Q: What chemical problem does this site on a bacterial NIPSNAP protein pose for an 85-residue minibinder?

The target sequence is: MGEQGKTNIVAMWTATTPEQVDEGDRIFRSHAKWMEGHSRSGDTALLSYRISKGPRLTNPLDPSSERTGDTIFVLSEIYETPAGVTEHWRLATETWEDFPAFLDWSRDCGISTLHSGTVEHALW

The starting binder is: KSFRERLIEIMHRFLKEALDNGDSDFFAFVLDPLVDFVEGNRLSKATLRSIERALEDLLRKATDPEQREAIQQALELAREARRRA

Predicted complex (target, then binder):
Amino acid sequence: MGEQGKTNIVAMWTATTPEQVDEGDRIFRSHAKWMEGHSRSGDTALLSYRISKGPRLTNPLDPSSERTGDTIFVLSEIYETPAGVTEHWRLATETWEDFPAFLDWSRDCGISTLHSGTVEHALW
Amino acid sequence: KSFRERLIEIMHRFLKEALDNGDSDFFAFVLDPLVDFVEGNRLSKATLRSIERALEDLLRKATDPEQREAIQQALELAREARRRA
Repeated sequence: MGEQGKTNIVAMWTATTPEQVDEGDRIFRSHAKWMEGHSRSGDTALLSYRISKGPRLTNPLDPSSERTGDTIFVLSEIYETPAGVTEHWRLATETWEDFPAFLDWSRDCGISTLHSGTVEHALW
Repeated sequence: KSFRERLIEIMHRFLKEALDNGDSDFFAFVLDPLVDFVEGNRLSKATLRSIERALEDLLRKATDPEQREAIQQALELAREARRRA
């Protein structure tokens, strides 16, 4: 991905209950469908979009360690420029009906974010 | 109420809760999109006034210097946008 120098949103949530996992699944199905409407060209272009999900481990440096029972969700979005991030939030606040539920879920799970980072290194 | 008005009310409530709970990560998560919303949209004077009132309320409550600075910057952006709306 020749995305060096592009703008990145990354966020991570930890769901600690089955209800939070189910809501996370619902939220990101809604989010992925809604994201299909983002422009793929120009200054605001969405260049890549990924939602990943997996178990949280008791020792994050040991992939064979026990599972805590928690589930991690990770979002990564890459935009052509920082203007893409601004456009993303404009669209979310105008057109994504699940945005209030997404904020509520994020509060409940806890969130860590890279709101508008720079892709410092990219391969391919 | 319009979707936009309901969203602003929800964001205001969540920002207040984040201040009450000392949850600086969630505070930034909600405040940053609010700032982008103000910057990226052509909002009515009425909508911008609602955002200003929310930010003024948050400023009365916030004690952390970095959060106060962020709120003040957001408030100035909203005021500037309303003058031009």

A: The binder has to cover aromatic and aliphatic side chains on a mostly helical surface while accommodating the acidic and basic groups among them. All structures and outcomes here are computed, not measured.

Q: Each round is compared with the baseline, the best design so far. How does p.Pro33Trp + p.Asp36Leu, in the binder's second helix, fare?

A: Predicted affinity falls. Originally both residues rest against target Trp89, and Asp36 also touches target Thr86 and hydrogen-bonds to target His115. Leucine cannot make that bond, but the variant has no reliable pose to reveal the cause.

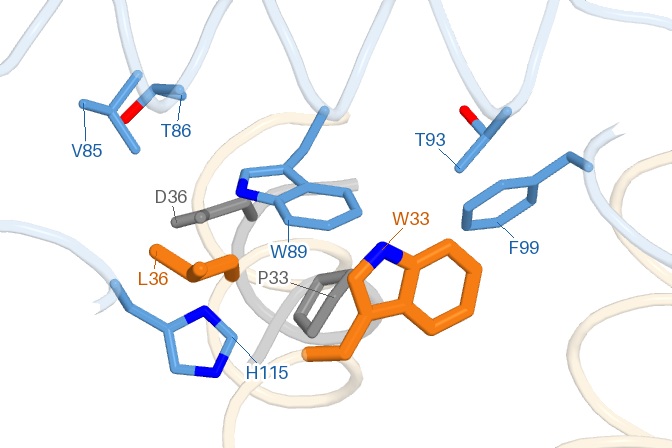
Here p.Pro33Trp + p.Asp36Leu appears near target Thr86, Trp89 and His115, with old side chains gray, new ones orange and target residues blue. Dashes in these pictures mark polar contacts in a single prediction; some don't hold up in repeat predictions, and the text doesn't count them.

Q: What about p.Phe14Val, in the first helix?

A: It is predicted to be deleterious. Phe14 lies against target Leu103, Asp104 and Arg107. Valine is shorter and suits helices poorly, either of which might matter, though the variant's placement is uncertain.

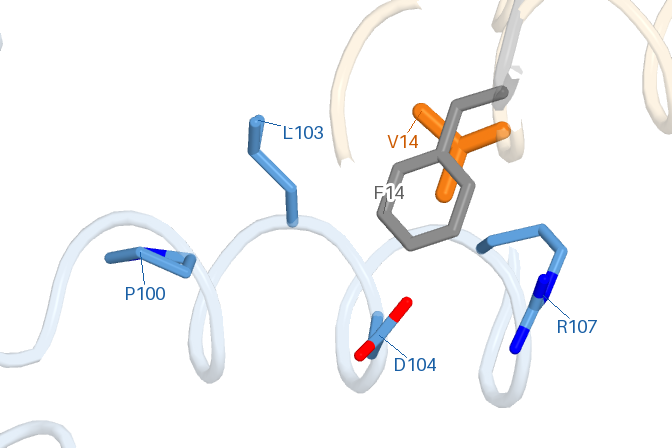
The replacement p.Phe14Val is shown with target Leu103, Asp104 and Arg107.

Q: And p.Phe14Asp at the same position?

A: It is predicted to be neutral, and the baseline stays. Asp14 trades the ring's packing for a salt bridge to target Arg107, while sitting near the like-charged target Asp104. Binder Arg13 gains a bridge to that same aspartate, so gains and losses may cancel.

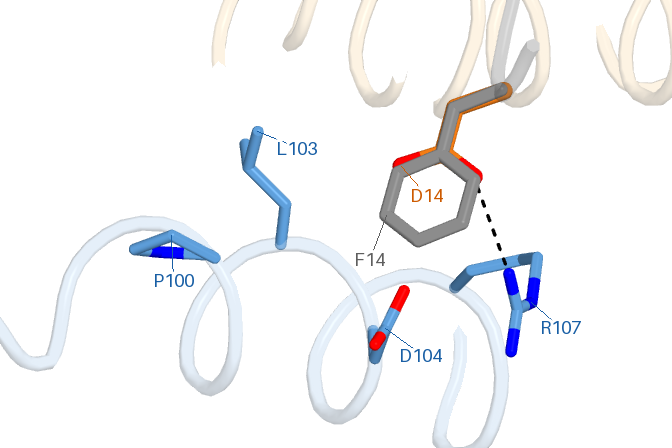
Target Leu103, Asp104 and Arg107 surround p.Phe14Asp.

Q: What does p.Phe26Trp + p.Asp32Ala do in the second helix?

A: The pair underperforms in silico. In the baseline, Phe26 meets target Leu103, Ser106 and Arg107, and Asp32 meets target His115. Without a dependable model of the variant, neither the larger ring nor the lost charge can be blamed.

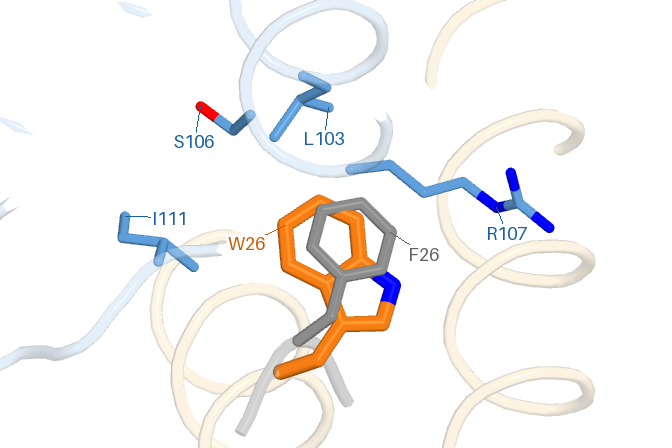
The replacement p.Phe26Trp appears beside target Leu103, Ser106 and Arg107.

Q: How about p.Arg4Asn + p.Pro33Trp, one in each of those helices?

A: This is predicted to be harmful. Asparagine lacks the charge for Arg4's salt bridge to target Glu94, and tryptophan adds bulk where Pro33 meets target Trp89. Either could hurt, but the new contacts are unresolved.

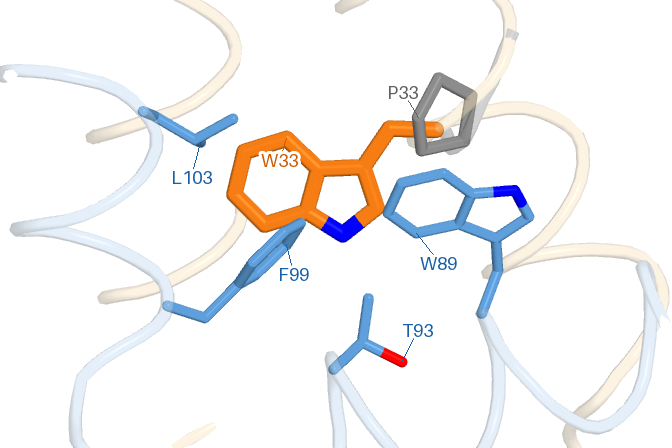
With the variant laid onto the baseline's pose, p.Pro33Trp is shown near target Trp89 and Phe99.

Q: And p.Pro33Asp alone?

A: Predicted affinity falls, with no trustworthy pose. Proline's partner is the ring of target Trp89, and a carboxylate there may pay to shed water without finding a countercharge.

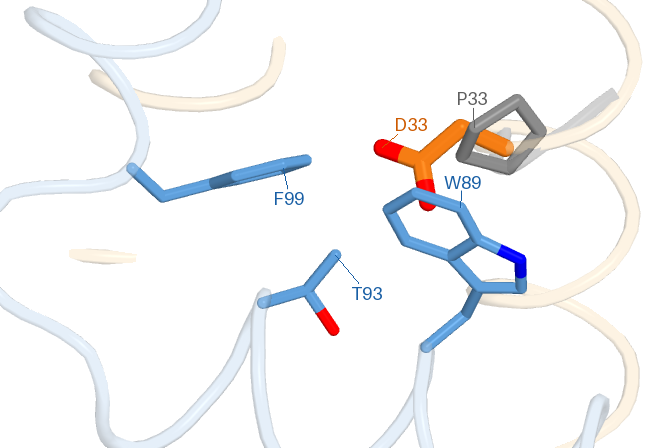
Target Trp89, Thr93 and Phe99 flank p.Pro33Asp, with the variant superimposed on the baseline's pose.

Q: What happens with p.Asn41Tyr, in the loop after the second helix?

A: It is predicted to be damaging. Asn41 sits against target Arg90 and Glu94. A large ring may fit badly there, although the complex is too uncertain to confirm it.

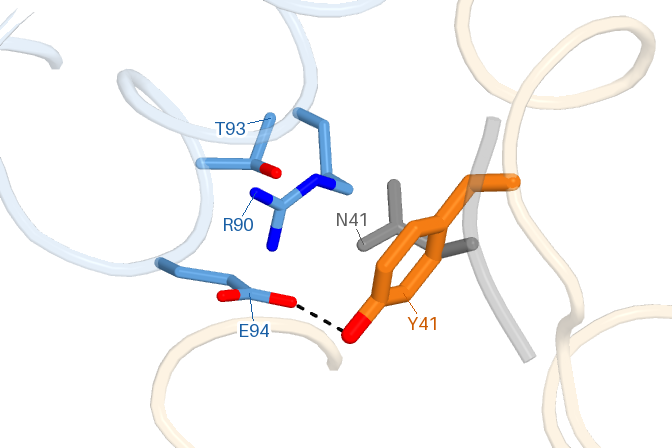
The replacement p.Asn41Tyr is drawn with target Arg90, Thr93 and Glu94.

Q: What of p.Pro33Gln + p.Asp36Phe?

A: It underperforms in silico, leaving the start as the baseline. Glutamine would bring polarity toward target Trp89, and phenylalanine cannot keep Asp36's hydrogen bond to target His115. No clear binding mode emerges to test either explanation.

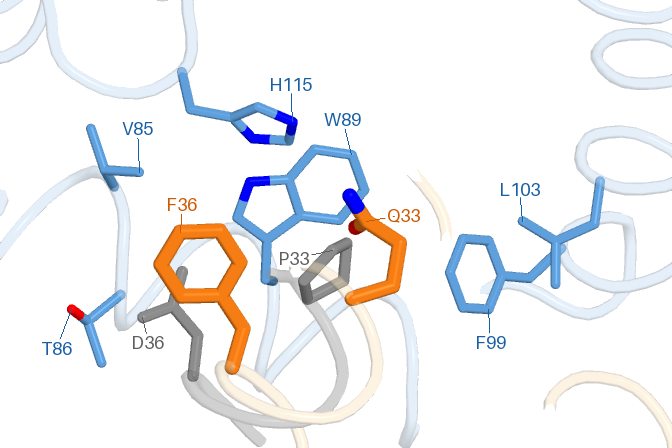
Target Thr86, Trp89, Phe99 and His115 accompany p.Pro33Gln + p.Asp36Phe.

Q: How does p.Ile10Gln + p.Phe14Leu fare in the first helix?

A: Predicted affinity rises sharply, and this becomes the baseline. Ile10 only touches target Pro100; Gln10 keeps that contact, reaches target Leu103, and hydrogen-bonds to the target's Pro100 backbone and Asp104. Leu14 retains target Leu103 and Arg107 but leaves Asp104. Giving that carboxylate an amide partner in place of a nonpolar ring plausibly helps, though neither replacement is isolated.

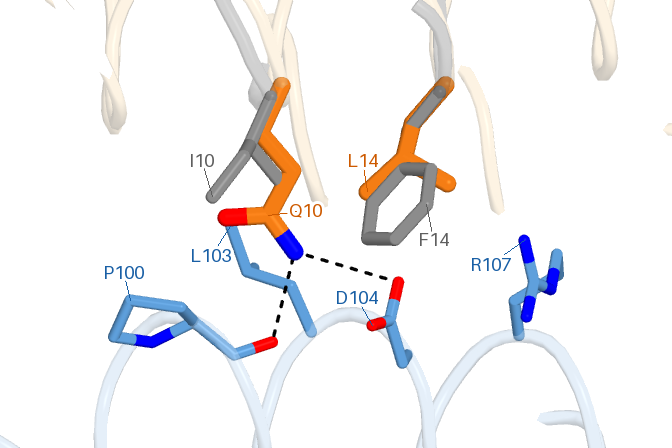
The pair p.Ile10Gln + p.Phe14Leu faces target Pro100, Leu103, Asp104 and Arg107.

Q: From there, what does p.Leu7Asn + p.Phe29Met do?

A: It is predicted to be strongly deleterious. Leu7, in the first helix, packs against target Thr93 and Phe99; Asn7 still touches Phe99 and hydrogen-bonds to the Thr93 backbone. In the second helix, Met29 keeps target Phe102, Ile111 and Thr113, exchanging Ser106 for Leu103. The new bond may not repay the loss of leucine's nonpolar surface and phenylalanine's rigid ring.

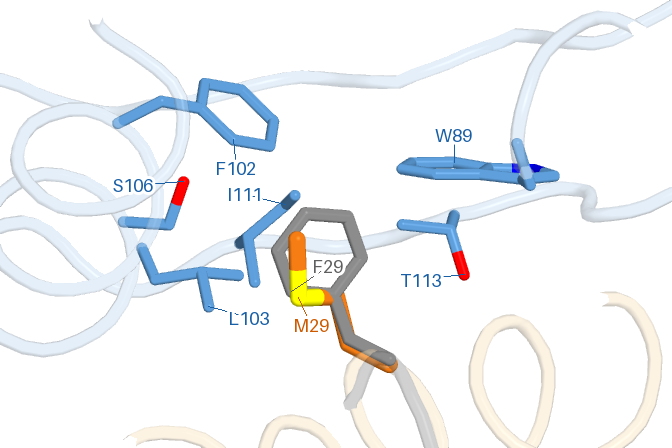
The replacement p.Phe29Met lies among target Phe102, Leu103, Ile111 and Thr113.

Q: And p.Pro33Ile?

A: It is predicted to be beneficial and is carried forward. Ile33 keeps proline's contact with target Trp89 and adds target Phe99, while binder Asp36 gains a hydrogen bond to target Thr86. A medium aliphatic side chain seems to suit these rings. Removing a helical proline is apparently not enough, since aspartate does that too.

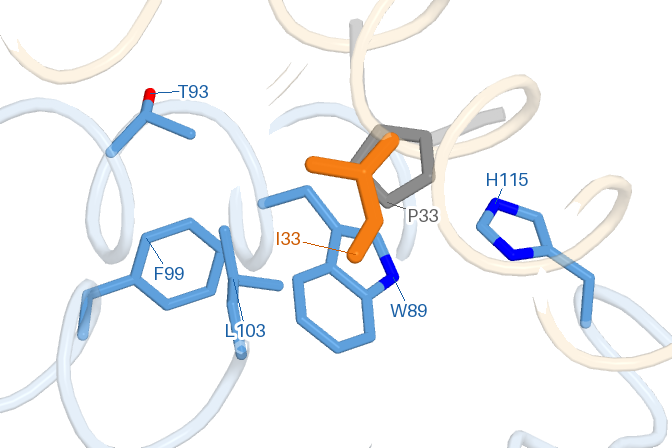
Target Trp89, Thr93 and Phe99 are shown around p.Pro33Ile.

Q: What comes of p.Phe29Tyr + p.Asp36Ser?

A: Predicted affinity falls. Tyr29 preserves the ring's contacts with target Trp89, Phe102, Ile111 and Thr113 and adds His115. Ser36 still touches target Trp89 but loses the hydrogen bonds to target Thr86 and His115, a plausible cost, though tyrosine may contribute.

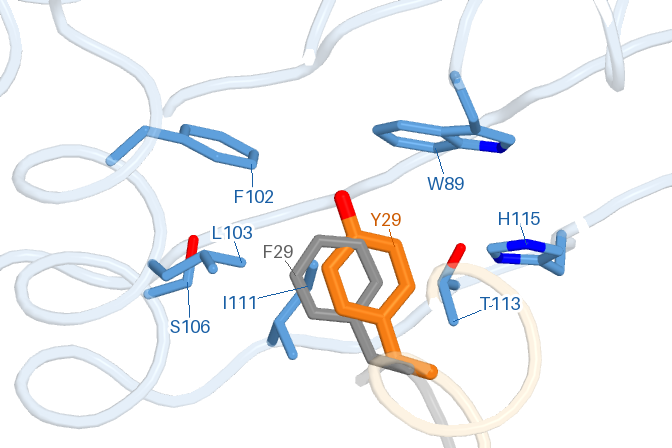
The replacement p.Phe29Tyr appears with target Trp89, Phe102, Ile111 and His115.

Q: How about p.Arg4Val + p.Phe29Met?

A: This underperforms by a wide margin in silico. Val4 gives up the salt bridge to target Glu94 and only grazes target Thr93. Met29 holds target Ile111 and Thr113 but loses Trp89 and Phe102. Both lost charge pairing and lost aromatic packing could matter.

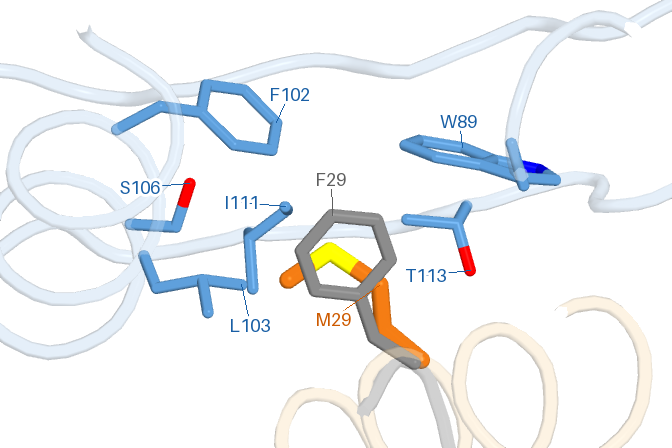
Target Trp89, Phe102, Ile111 and Thr113 frame p.Phe29Met.

Q: And p.Glu17Asp + p.Asp32Ala?

A: The combination is predicted to be harmful. Glu17, in the first helix, forms a salt bridge with target Arg107, whereas Asp17, one methylene shorter, finds no lasting partner. Ala32 still touches target His115, so lost reach is the more visible explanation, though not an isolated one.

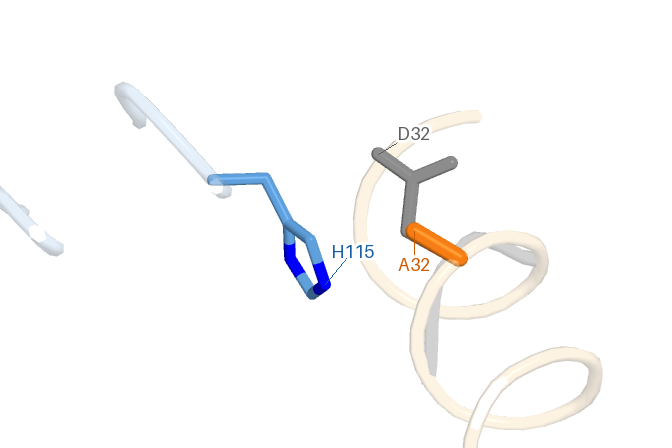
The replacement p.Asp32Ala is shown beside target His115.

Q: What does p.Leu14Phe + p.Asp36Thr do?

A: Predicted affinity falls steeply. Phe14 brings its ring back against target Asp104. Thr36 keeps the packing against target Thr86 and Trp89 but lacks aspartate's hydrogen bonds to target Thr86 and His115. Both changes may leave polar groups less well satisfied.

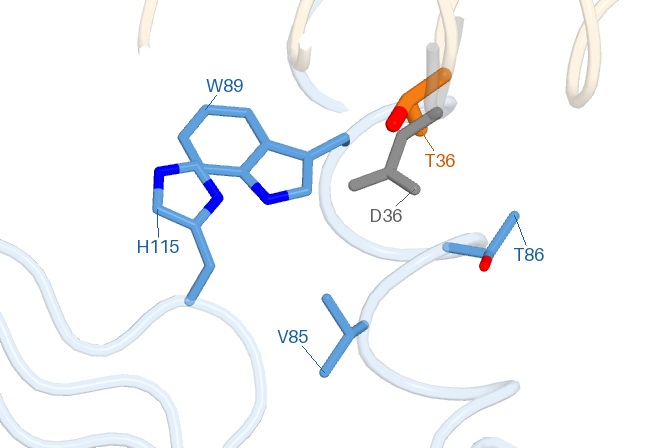
Target Thr86, Trp89 and His115 surround p.Asp36Thr.

Q: What about p.Phe3Leu + p.Asn41Ser, in the first helix and the loop?

A: The pair outperforms in silico and joins the baseline. Phe3 touches target Pro100, while Leu3 has no consistent target contact. Ser41 exchanges asparagine's packing against target Arg90 and Glu94 for a hydrogen bond to Glu94, which binder Phe37 now also touches. The small hydroxyl may suit this charged spot, but the credit cannot be divided.

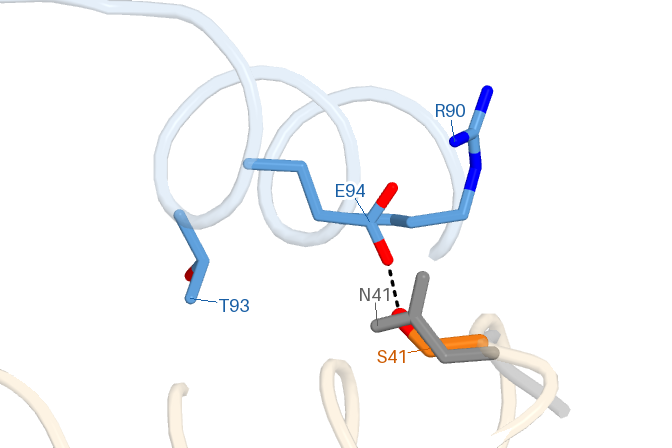
The replacement p.Asn41Ser sits near target Arg90, Thr93 and Glu94.

Q: And p.Asp36Asn?

A: It is predicted to be deleterious and is not kept. Asn36 retains the packing and the hydrogen bond to target Thr86 but loses the bond to target His115, which now bonds to binder Asp32. Since the shape hardly changes, the carboxylate itself probably matters.

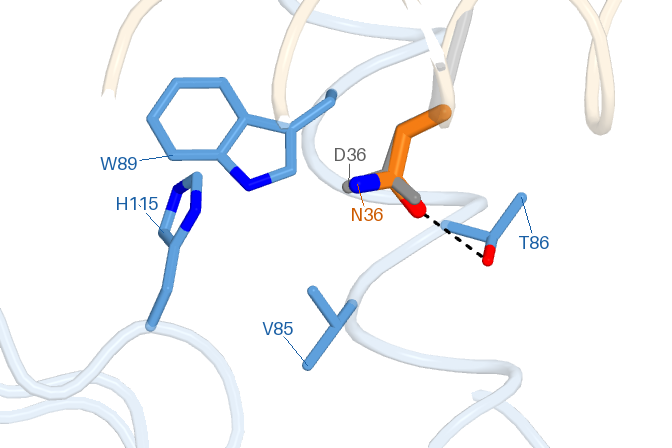
Target Thr86, Trp89 and His115 are drawn with p.Asp36Asn.

Q: Which design ranks best overall?

A: The one carrying p.Phe3Leu + p.Ile10Gln + p.Phe14Leu + p.Pro33Ile + p.Asn41Ser. It far outperforms the start in silico, and its interface is modelled with confidence.

Its sequence is: KSLRERLIEQMHRLLKEALDNGDSDFFAFVLDILVDFVEGSRLSKATLRSIERALEDLLRKATDPEQREAIQQALELAREARRRA

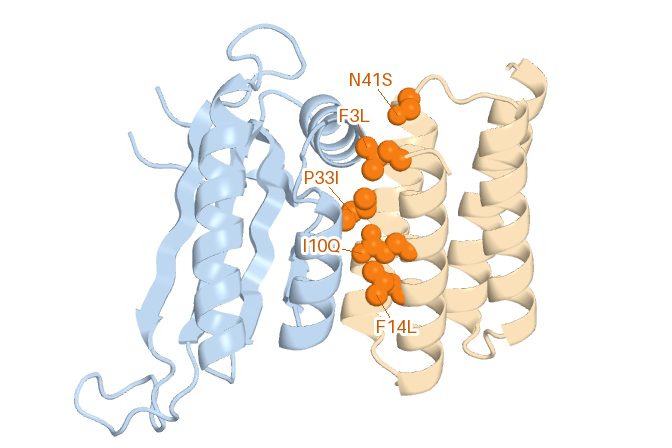
The whole final complex shows the target in pale blue and the binder in pale orange, with side chains that differ from the start as orange spheres.

Q: So what does this target want from a binder?

A: The predictions favor a nonpolar centre: binder Leu7 against target Thr93 and Phe99, aliphatic Ile33 against target Trp89 and Phe99, and aromatic Phe29 against target Trp89, Phe102 and Ile111. Binder Leu14, Phe26 and Phe37 extend that packing.

Around it, they favor matched polar groups: the Gln10 amide for target Pro100 and Asp104, the Asp36 carboxylate for target Thr86 and His115, the long acidic Glu17 for target Arg107, and basic Arg4 and small Ser41 for target Glu94.

On the binder, single replacements argue against valine at 14, aspartate at 33, asparagine at 36 and tyrosine at 41. Paired ones argue, less certainly, against tryptophan at 33, methionine at 29 and giving up either salt bridge.